# A minibinder against a Nitrososphaerota phosphoglycerate mutase

The target is a phosphoglycerate mutase from Nitrososphaerota, and the sequence used may be a single domain of it.

Target sequence: MLSIFVDGSGGPDSGFGFFVKETGESFYKKEPGITNNQAEYMAIIEALKKYHNLQDEIVIYSDSKNTVSQLNHEFAINNSQLRLLAMEAWGLVAKYKNLKITWIPREKNMAGKMLGS

The binder is a 65-residue miniprotein that starts as: NKALEIAKEIASKSKKYKILEILPMEDVGQKVYYFLIELPKKELFLVITDKGEVFYEKLYKKVEN

Predicted starting complex, target first:
Amino acid sequence: MLSIFVDGSGGPDSGFGFFVKETGESFYKKEPGITNNQAEYMAIIEALKKYHNLQDEIVIYSDSKNTVSQLNHEFAINNSQLRLLAMEAWGLVAKYKNLKITWIPREKNMAGKMLGS
Amino acid sequence: NKALEIAKEIASKSKKYKILEILPMEDVGQKVYYFLIELPKKELFLVITDKGEVFYEKLYKKVEN
């Protein structure tokens, strides 16, 4: 089982990344010119790209309710840029046998503490 | 475009459809196209190769905003 925590931040120092609880592995990339929503999607996509070959149960945790609900087909996506990111994520999700994308409160998101460097 | 022809053929089984987005991608050195298609009360997500092979087809309940 892998528990993957994602975090994305827009604004002047925009970037995105993830942290894996069980292994301590982390990833971070600066990406100027993106919004908070775009950054959160990009964080999820990077995690999906890295672990799609595993047979284990994989849970991706995000503190963005909007992103989680859009990716789980619970909310509509009316922004074209976010639709394209969602489609990229869904294409990757299709490769997984046992994957969940789940919302968590910000205070429980392990990525925030580990990606602050 | 062979992938687009196949996507339209699949979508045309519904009374109406609208292609919302087409996203060219590369997967293991192979060119693929992702399609997001609006249907009555549903959305259709497709992954189709440039040669017309359907790798993934999934219907989801459409959530109106």
């Amino acid at each position: 089982m892998l528990s993957i925590f994602v975090d994305g931040s827009g604004g002047p120092d925009s970037g995105f990344g993830f942290f894996v609880k069980e292994t301590g592995e982390s990833f971070y990339k600066k990406e100027p010119g993106i919004t908070n929503n775009q950054a959160e999607y990009m964080a999820i996509i990077e995690a999906l790209k890295k672990y799609h070959n595993l047979q284990d149960e994989i849970v991706i945790y995000s503190d963005s309710k909007n992103t989680v609900s859009q990716l789980n087909h619970e909310f509509a996506i009316n922004n074209s840029q976010l639709r394209l990111l969602a489609m990229e994520a869904w294409g990757l999700v299709a490769k997984y046998k046992n994957l969940k994308i789940t919302w968590i409160p910000r205070e429980k998101n392990m990525a925030g503490k580990m990606l602050g460097s | 475009n062979k992938a687009l022809e196949i996507a339209k053929e699949i979508a045309s089984k519904s009374k109406k459809y609208k292609i919302l987005e087409i996203l060219p991608m590369e997967d293991v050195g192979q060119k693929v196209y992702y399609f997001l298609i609006e249907l009555p009360k549903k959305e259709l997500f497709l992954v189709i190769t440039d040669k017309g092979e359907v790798f993934y087809e999934k219907l989801y309940k459409k959530v109106e905003n």

The target site is mostly helical. It offers the hydrophobic Leu84, Met87 and Trp90, the small Gly91 and Ala94, and the polar or charged Ser80, Arg83, Glu88 and Lys95. An adjoining loop adds His73 to Ala76. The binder faces this site with four strands, and every residue numbered above 65 here belongs to the target.

All structures and binding outcomes are computed, and none comes from a measurement. Each variant is built on the current lead, the best design so far, and compared with it.

## The sheet against the target helix

Leu23Trp changes a first-strand residue that rests on target Leu84, Met87 and Glu88. With this mutation, the binder is predicted to hold the target far more loosely. No reliable complex emerges, perhaps because an indole cannot fit where leucine lies against the helix.

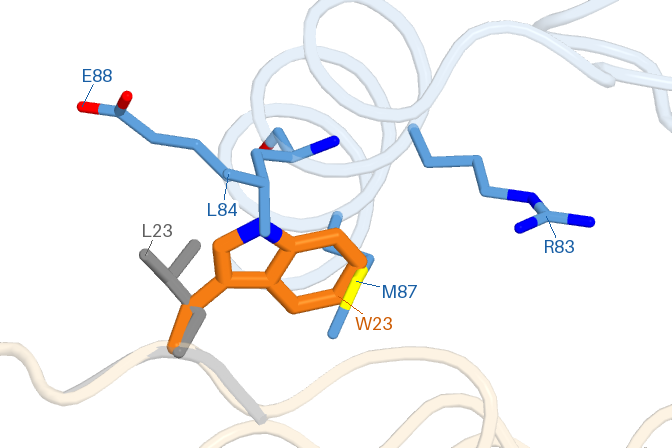
Leu23Trp overlaid on the earlier pose near target Arg83, Leu84, Met87 and Glu88, with the old side chain gray, the new one orange and target residues blue. Here and below, any dashes link polar atoms that lie close in one sampled model; only those that persist from model to model count as bonds in the text.

Phe45Asn and Val63Leu come together. Third-strand Phe45 covers target Met87, Trp90 and Gly91, while Val63, in the binder's tail, touches Glu74. The sequence containing both is expected to bind far more weakly, and its placement is uncertain. Losing a ring from the hydrophobic patch is a plausible cause, though the two effects are not separated.

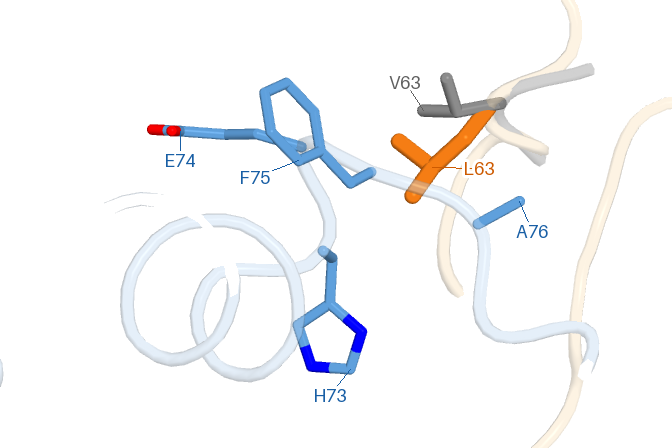
Val63Leu overlaid on the earlier pose, beside target His73, Glu74, Phe75 and Ala76.

Tyr34His is paired with Tyr60Leu. Second-strand Tyr34 lies over target Met87, Glu88 and Gly91, and fourth-strand Tyr60 meets His73. In this variant, predicted recognition is much poorer. His34 touches Met87 and hydrogen-bonds to its backbone but misses Glu88 and Gly91. Leu60 keeps His73 and reaches Trp90, which binder Leu36 no longer touches. Thinner coverage of the helix may be responsible, but either mutation could contribute.

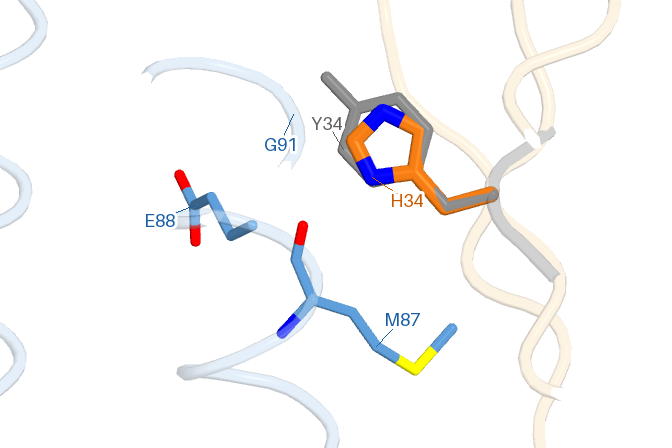
Tyr34His with target Met87, Glu88 and Gly91.

Lys42Arg and Val47Ile alter two third-strand residues with no consistent target contact. Due to the pair, the modelled interaction is reinforced, and both enter the current lead. Arg42 still has no steady partner, Ile47 grazes target Gly91, and binder Glu21 gains packing against Ser80. The extra methylene may help fill space over the glycine, but these small changes neither explain the gain well nor assign it to one mutation.

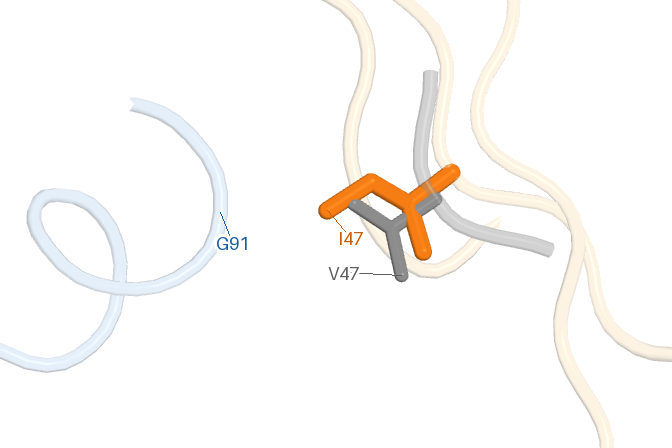
Val47Ile with target Gly91.

Leu20Val shortens a first-strand residue that leans on target Arg83. With valine here, the binder is predicted to bind more loosely. Val20 still touches Arg83, while neighbouring Glu21 loses its hydrogen bond and packing with Ser80. The strand may sit differently, although those lost contacts need not be the cause.

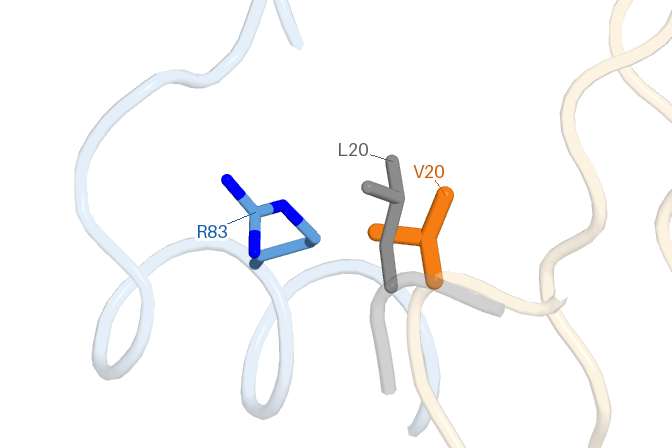
Leu20Val with target Arg83.

## The patch around target Met87 and Trp90

Phe45Trp enlarges the binder ring covering Met87, Trp90 and Gly91. The sequence containing it is expected to bind far more loosely. It has no convincing docked arrangement, which suggests that this space accommodates a phenyl ring but not a larger indole.

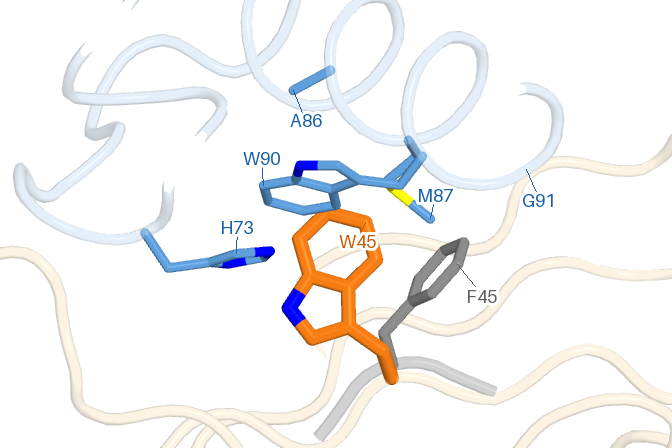
Phe45Trp overlaid on the earlier pose, with target His73, Ala86, Met87, Trp90 and Gly91.

Leu36Tyr replaces a second-strand residue nestled against target Arg83, Met87 and Trp90. In this variant, computed recognition is much poorer. Tyr36 keeps the same partners, but binder Phe45 loses Gly91, so the added bulk may disturb the packing next door.

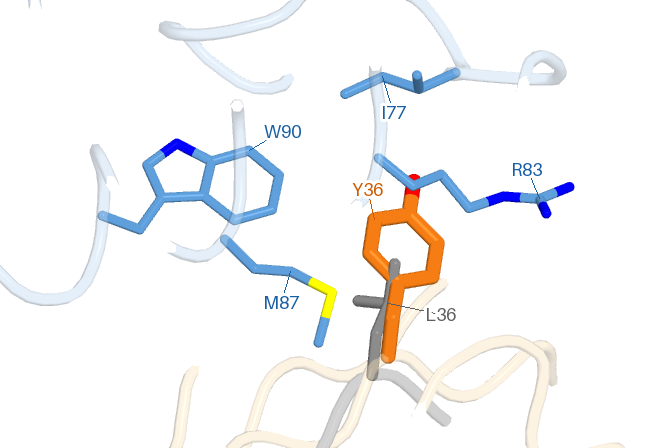
Leu36Tyr with target Ile77, Arg83, Met87 and Trp90.

Leu36Trp puts an indole in place of the same leucine, facing Arg83, Met87 and Trp90. Due to this mutation, the predicted interaction is severely undermined. No dependable binding mode is found, and crowding is again a reasonable inference.

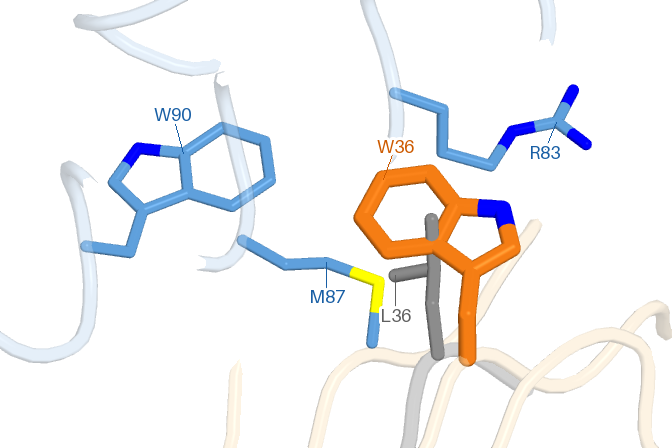
Leu36Trp with target Arg83, Met87 and Trp90.

Leu36Ile moves the branch point of that side chain, while Tyr60Asn removes a ring that packs and hydrogen-bonds with target His73. With both, the binder is expected to hold far more loosely, and it cannot be placed reliably. Altered shape at position 36, shorter reach at position 60, or both could account for this.

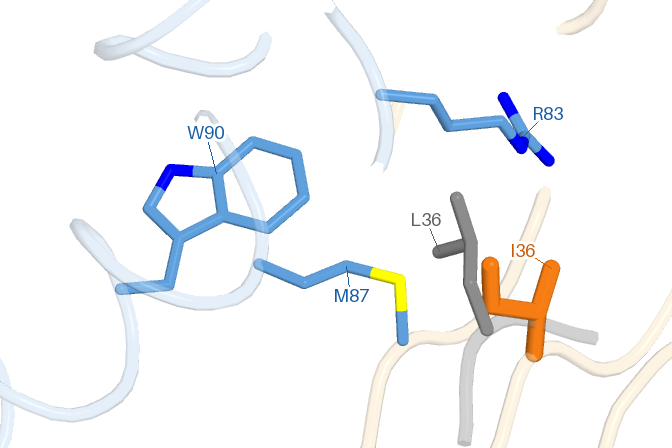
Leu36Ile with target Arg83, Met87 and Trp90.

## The charged flanks and the target loop

Met25Lys changes a first-strand residue lying against target Glu88, and Asn65Val changes the binder's last residue, which brushes Ala76 and Asn78. The sequence containing both is predicted to bind much more weakly. Lys25 forms a salt bridge with Glu88, and Val65 settles on Phe75 as binder Val63 loses it. An exposed ion pair may be a poor trade for methionine packing, but the contacts do not clearly explain so large a drop.

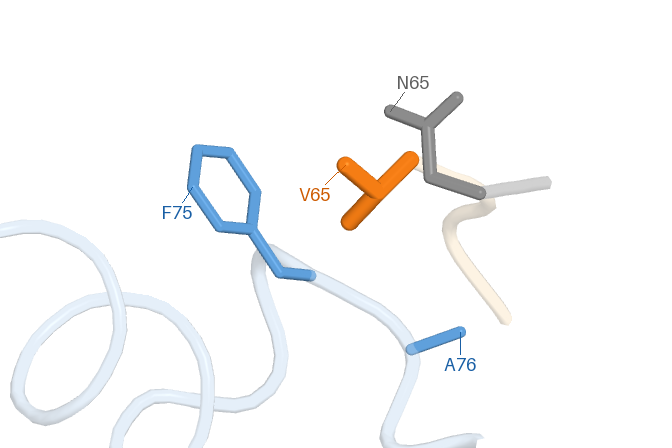
Asn65Val with target Phe75 and Ala76.

Phe45Tyr adds a hydroxyl to the ring over target Met87, Trp90 and Gly91, and Tyr60Lys replaces the ring bonded to His73. In this variant, modelled recognition is far poorer, with no trustworthy complex. Burying a hydroxyl and removing an aromatic from beside the loop could each be costly.

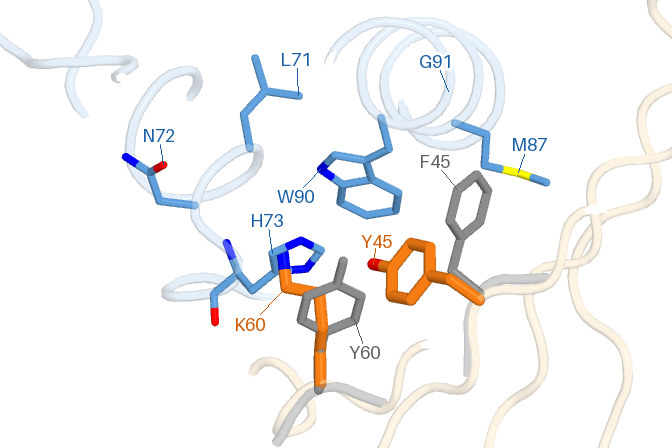
Phe45Tyr and Tyr60Lys overlaid on the earlier pose, with target Leu71, Asn72, His73, Met87, Trp90 and Gly91.

Glu21Arg reverses a first-strand charge. Glu21 hydrogen-bonds to target Ser80, forms a salt bridge with Arg83, and lies against both as well as Leu84 and Met87. Due to the reversal, the computed interaction is badly undermined. The docking is unresolved, plausibly because a long cationic side chain crowds the helix and repels Arg83.

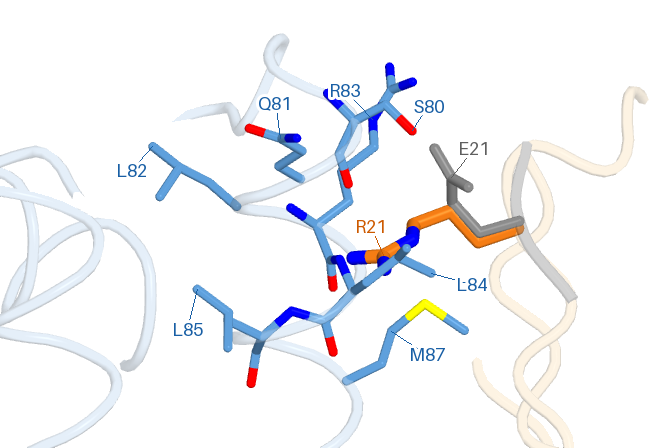
Glu21Arg overlaid on the earlier pose, with target Ser80, Arg83, Leu84 and Met87 among the residues drawn.

Val28Tyr changes a binder loop residue with no lasting target contact. With tyrosine here, the binder is predicted to bind more tightly, and the mutation joins the current lead. Tyr28 only skims target Lys95. Its ring may shelter part of the lysine's aliphatic chain, though so light a contact is an incomplete explanation.

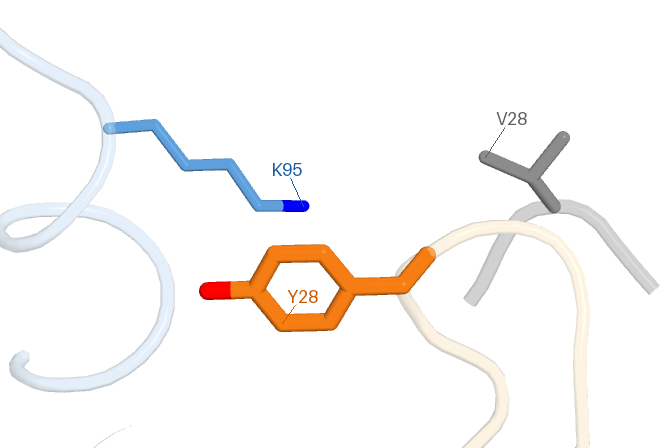
Val28Tyr near target Lys95, with the old binder overlaid on the new pose.

Tyr60Trp enlarges the fourth-strand ring resting on target His73. The sequence containing it is expected to bind more tightly and becomes the current lead. Trp60 keeps His73 and also reaches Trp90, so the broad indole probably helps by spanning the target's loop and helix.

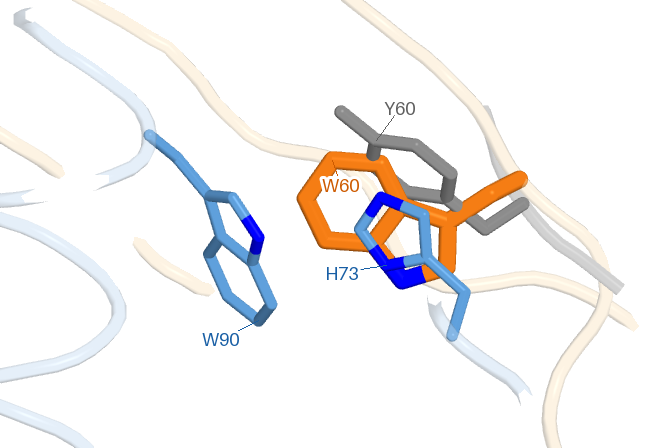
Tyr60Trp with target His73 and Trp90.

## Across the site, from target His73 to Lys95

Asp27Asn neutralizes the first-strand salt-bridge partner of target Lys95, and Phe45Ala removes the ring over Met87, Trp90 and Gly91. In this variant, predicted recognition is far poorer, and no clear bound arrangement remains. A central cavity and a lost charge pair are both plausible contributors.

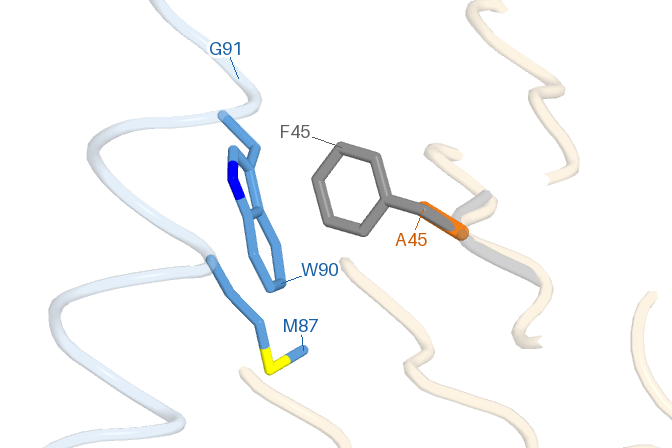
Phe45Ala overlaid on the earlier pose, with target Met87, Trp90 and Gly91.

Glu21Ser shortens the residue that bonds to target Ser80 and Arg83 and lies along Leu84 and Met87. The modelled interaction is essentially undisturbed, and the current lead keeps glutamate. Ser21 touches only Met87, while binder Leu23 picks up Glu88. The glutamate's polar bonds thus appear dispensable, perhaps because water competes for them.

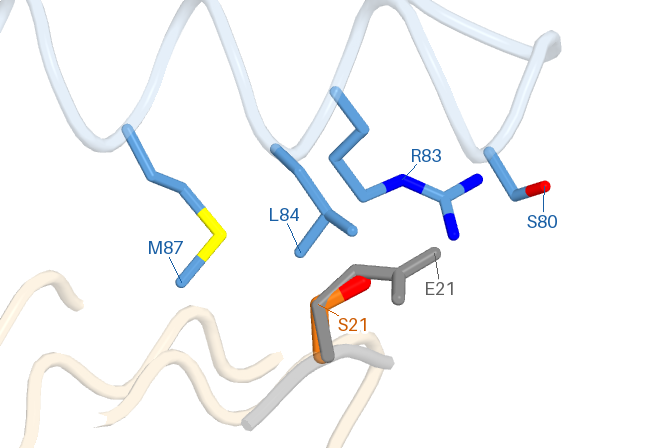
Glu21Ser with target Ser80, Arg83, Leu84 and Met87.

Trp60Lys replaces the indole spanning target His73 and Trp90. With lysine here, the binder is predicted to hold far more loosely. Lys60 retains His73 but not Trp90, and binder Glu21 loses its packing against Ser80. A flexible, charged chain probably cannot replace the flat surface between these rings.

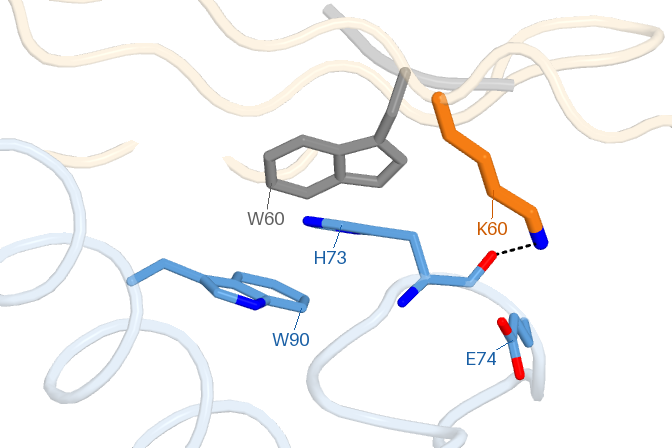
Trp60Lys with target His73, Glu74 and Trp90.

Glu21Phe and Ile47Tyr introduce two aromatics, one where glutamate meets target Ser80, Arg83, Leu84 and Met87, the other where isoleucine grazes Gly91. The sequence containing both is expected to bind much more weakly. Its position on the target is uncertain, and either ring might prop the sheet away from the helix.

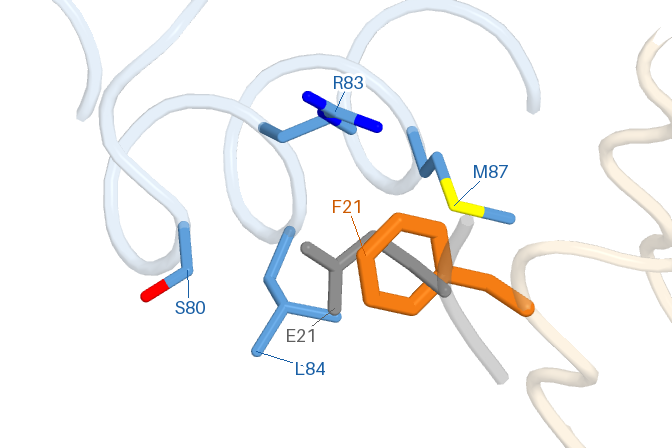
Glu21Phe with target Ser80, Arg83, Leu84 and Met87.

Tyr56Ile changes the fourth-strand residue covering target Ala94. In this variant, predicted recognition is about the same, and the current lead keeps tyrosine. Ile56 also covers Ala94, suggesting that nonpolar contact suffices without a ring.

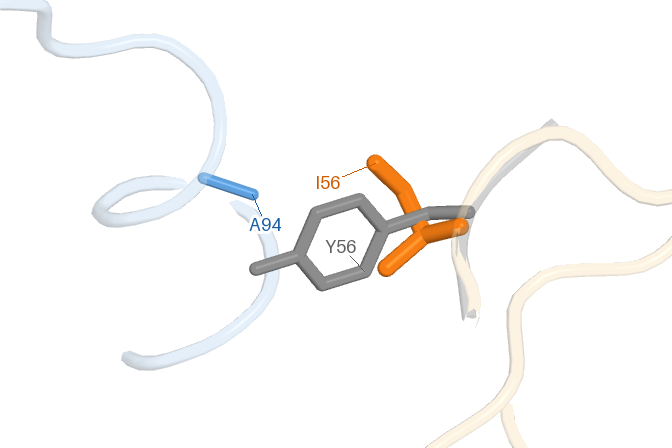
Tyr56Ile with target Ala94.

## The interface as a whole

The best design in this series carries Val28Tyr, Lys42Arg, Val47Ile and Tyr60Trp. It is predicted to bind far better than the start, with a confidently modelled interface.

Final sequence: NKALEIAKEIASKSKKYKILEILPMEDYGQKVYYFLIELPKRELFLIITDKGEVFYEKLWKKVEN

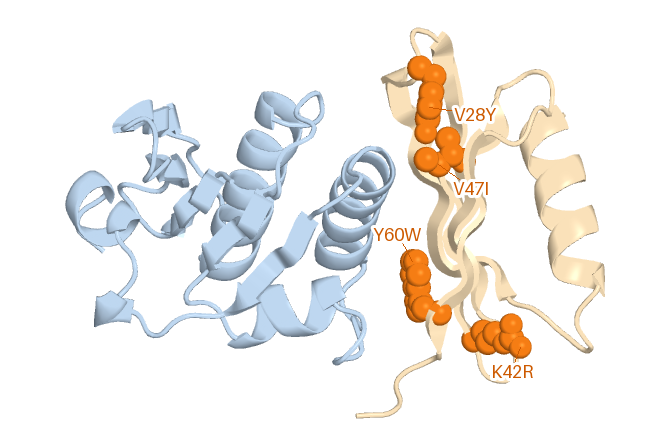
The final complex, with the target pale blue, the binder pale orange and the side chains that differ from the start as orange spheres.

The predictions favor a closely fitted, largely hydrophobic sheet over target Leu84, Met87, Trp90 and Gly91, supplied by binder Leu23, Tyr34, Leu36 and Phe45. They disfavor extra bulk there: tryptophan at 23, 36 or 45, or tyrosine at 36. Smaller residues at 34 and 45, and isoleucine at 36, also fare poorly, although only tested alongside other mutations.

Toward the edges, the predictions favor tryptophan at binder position 60, where it spans target His73 and Trp90, and tyrosine at 28, near Lys95. Arg42 and Ile47 are supported as a pair. Leucine is preferred to valine at 20, and Met25 and Asp27 are sensible to keep opposite target Glu88 and Lys95, though neither is tested alone.

Binder position 56 accepts tyrosine or isoleucine, and position 21 accepts glutamate or serine. The predictions argue against lysine at 60 and against arginine at 21, where it would face target Arg83.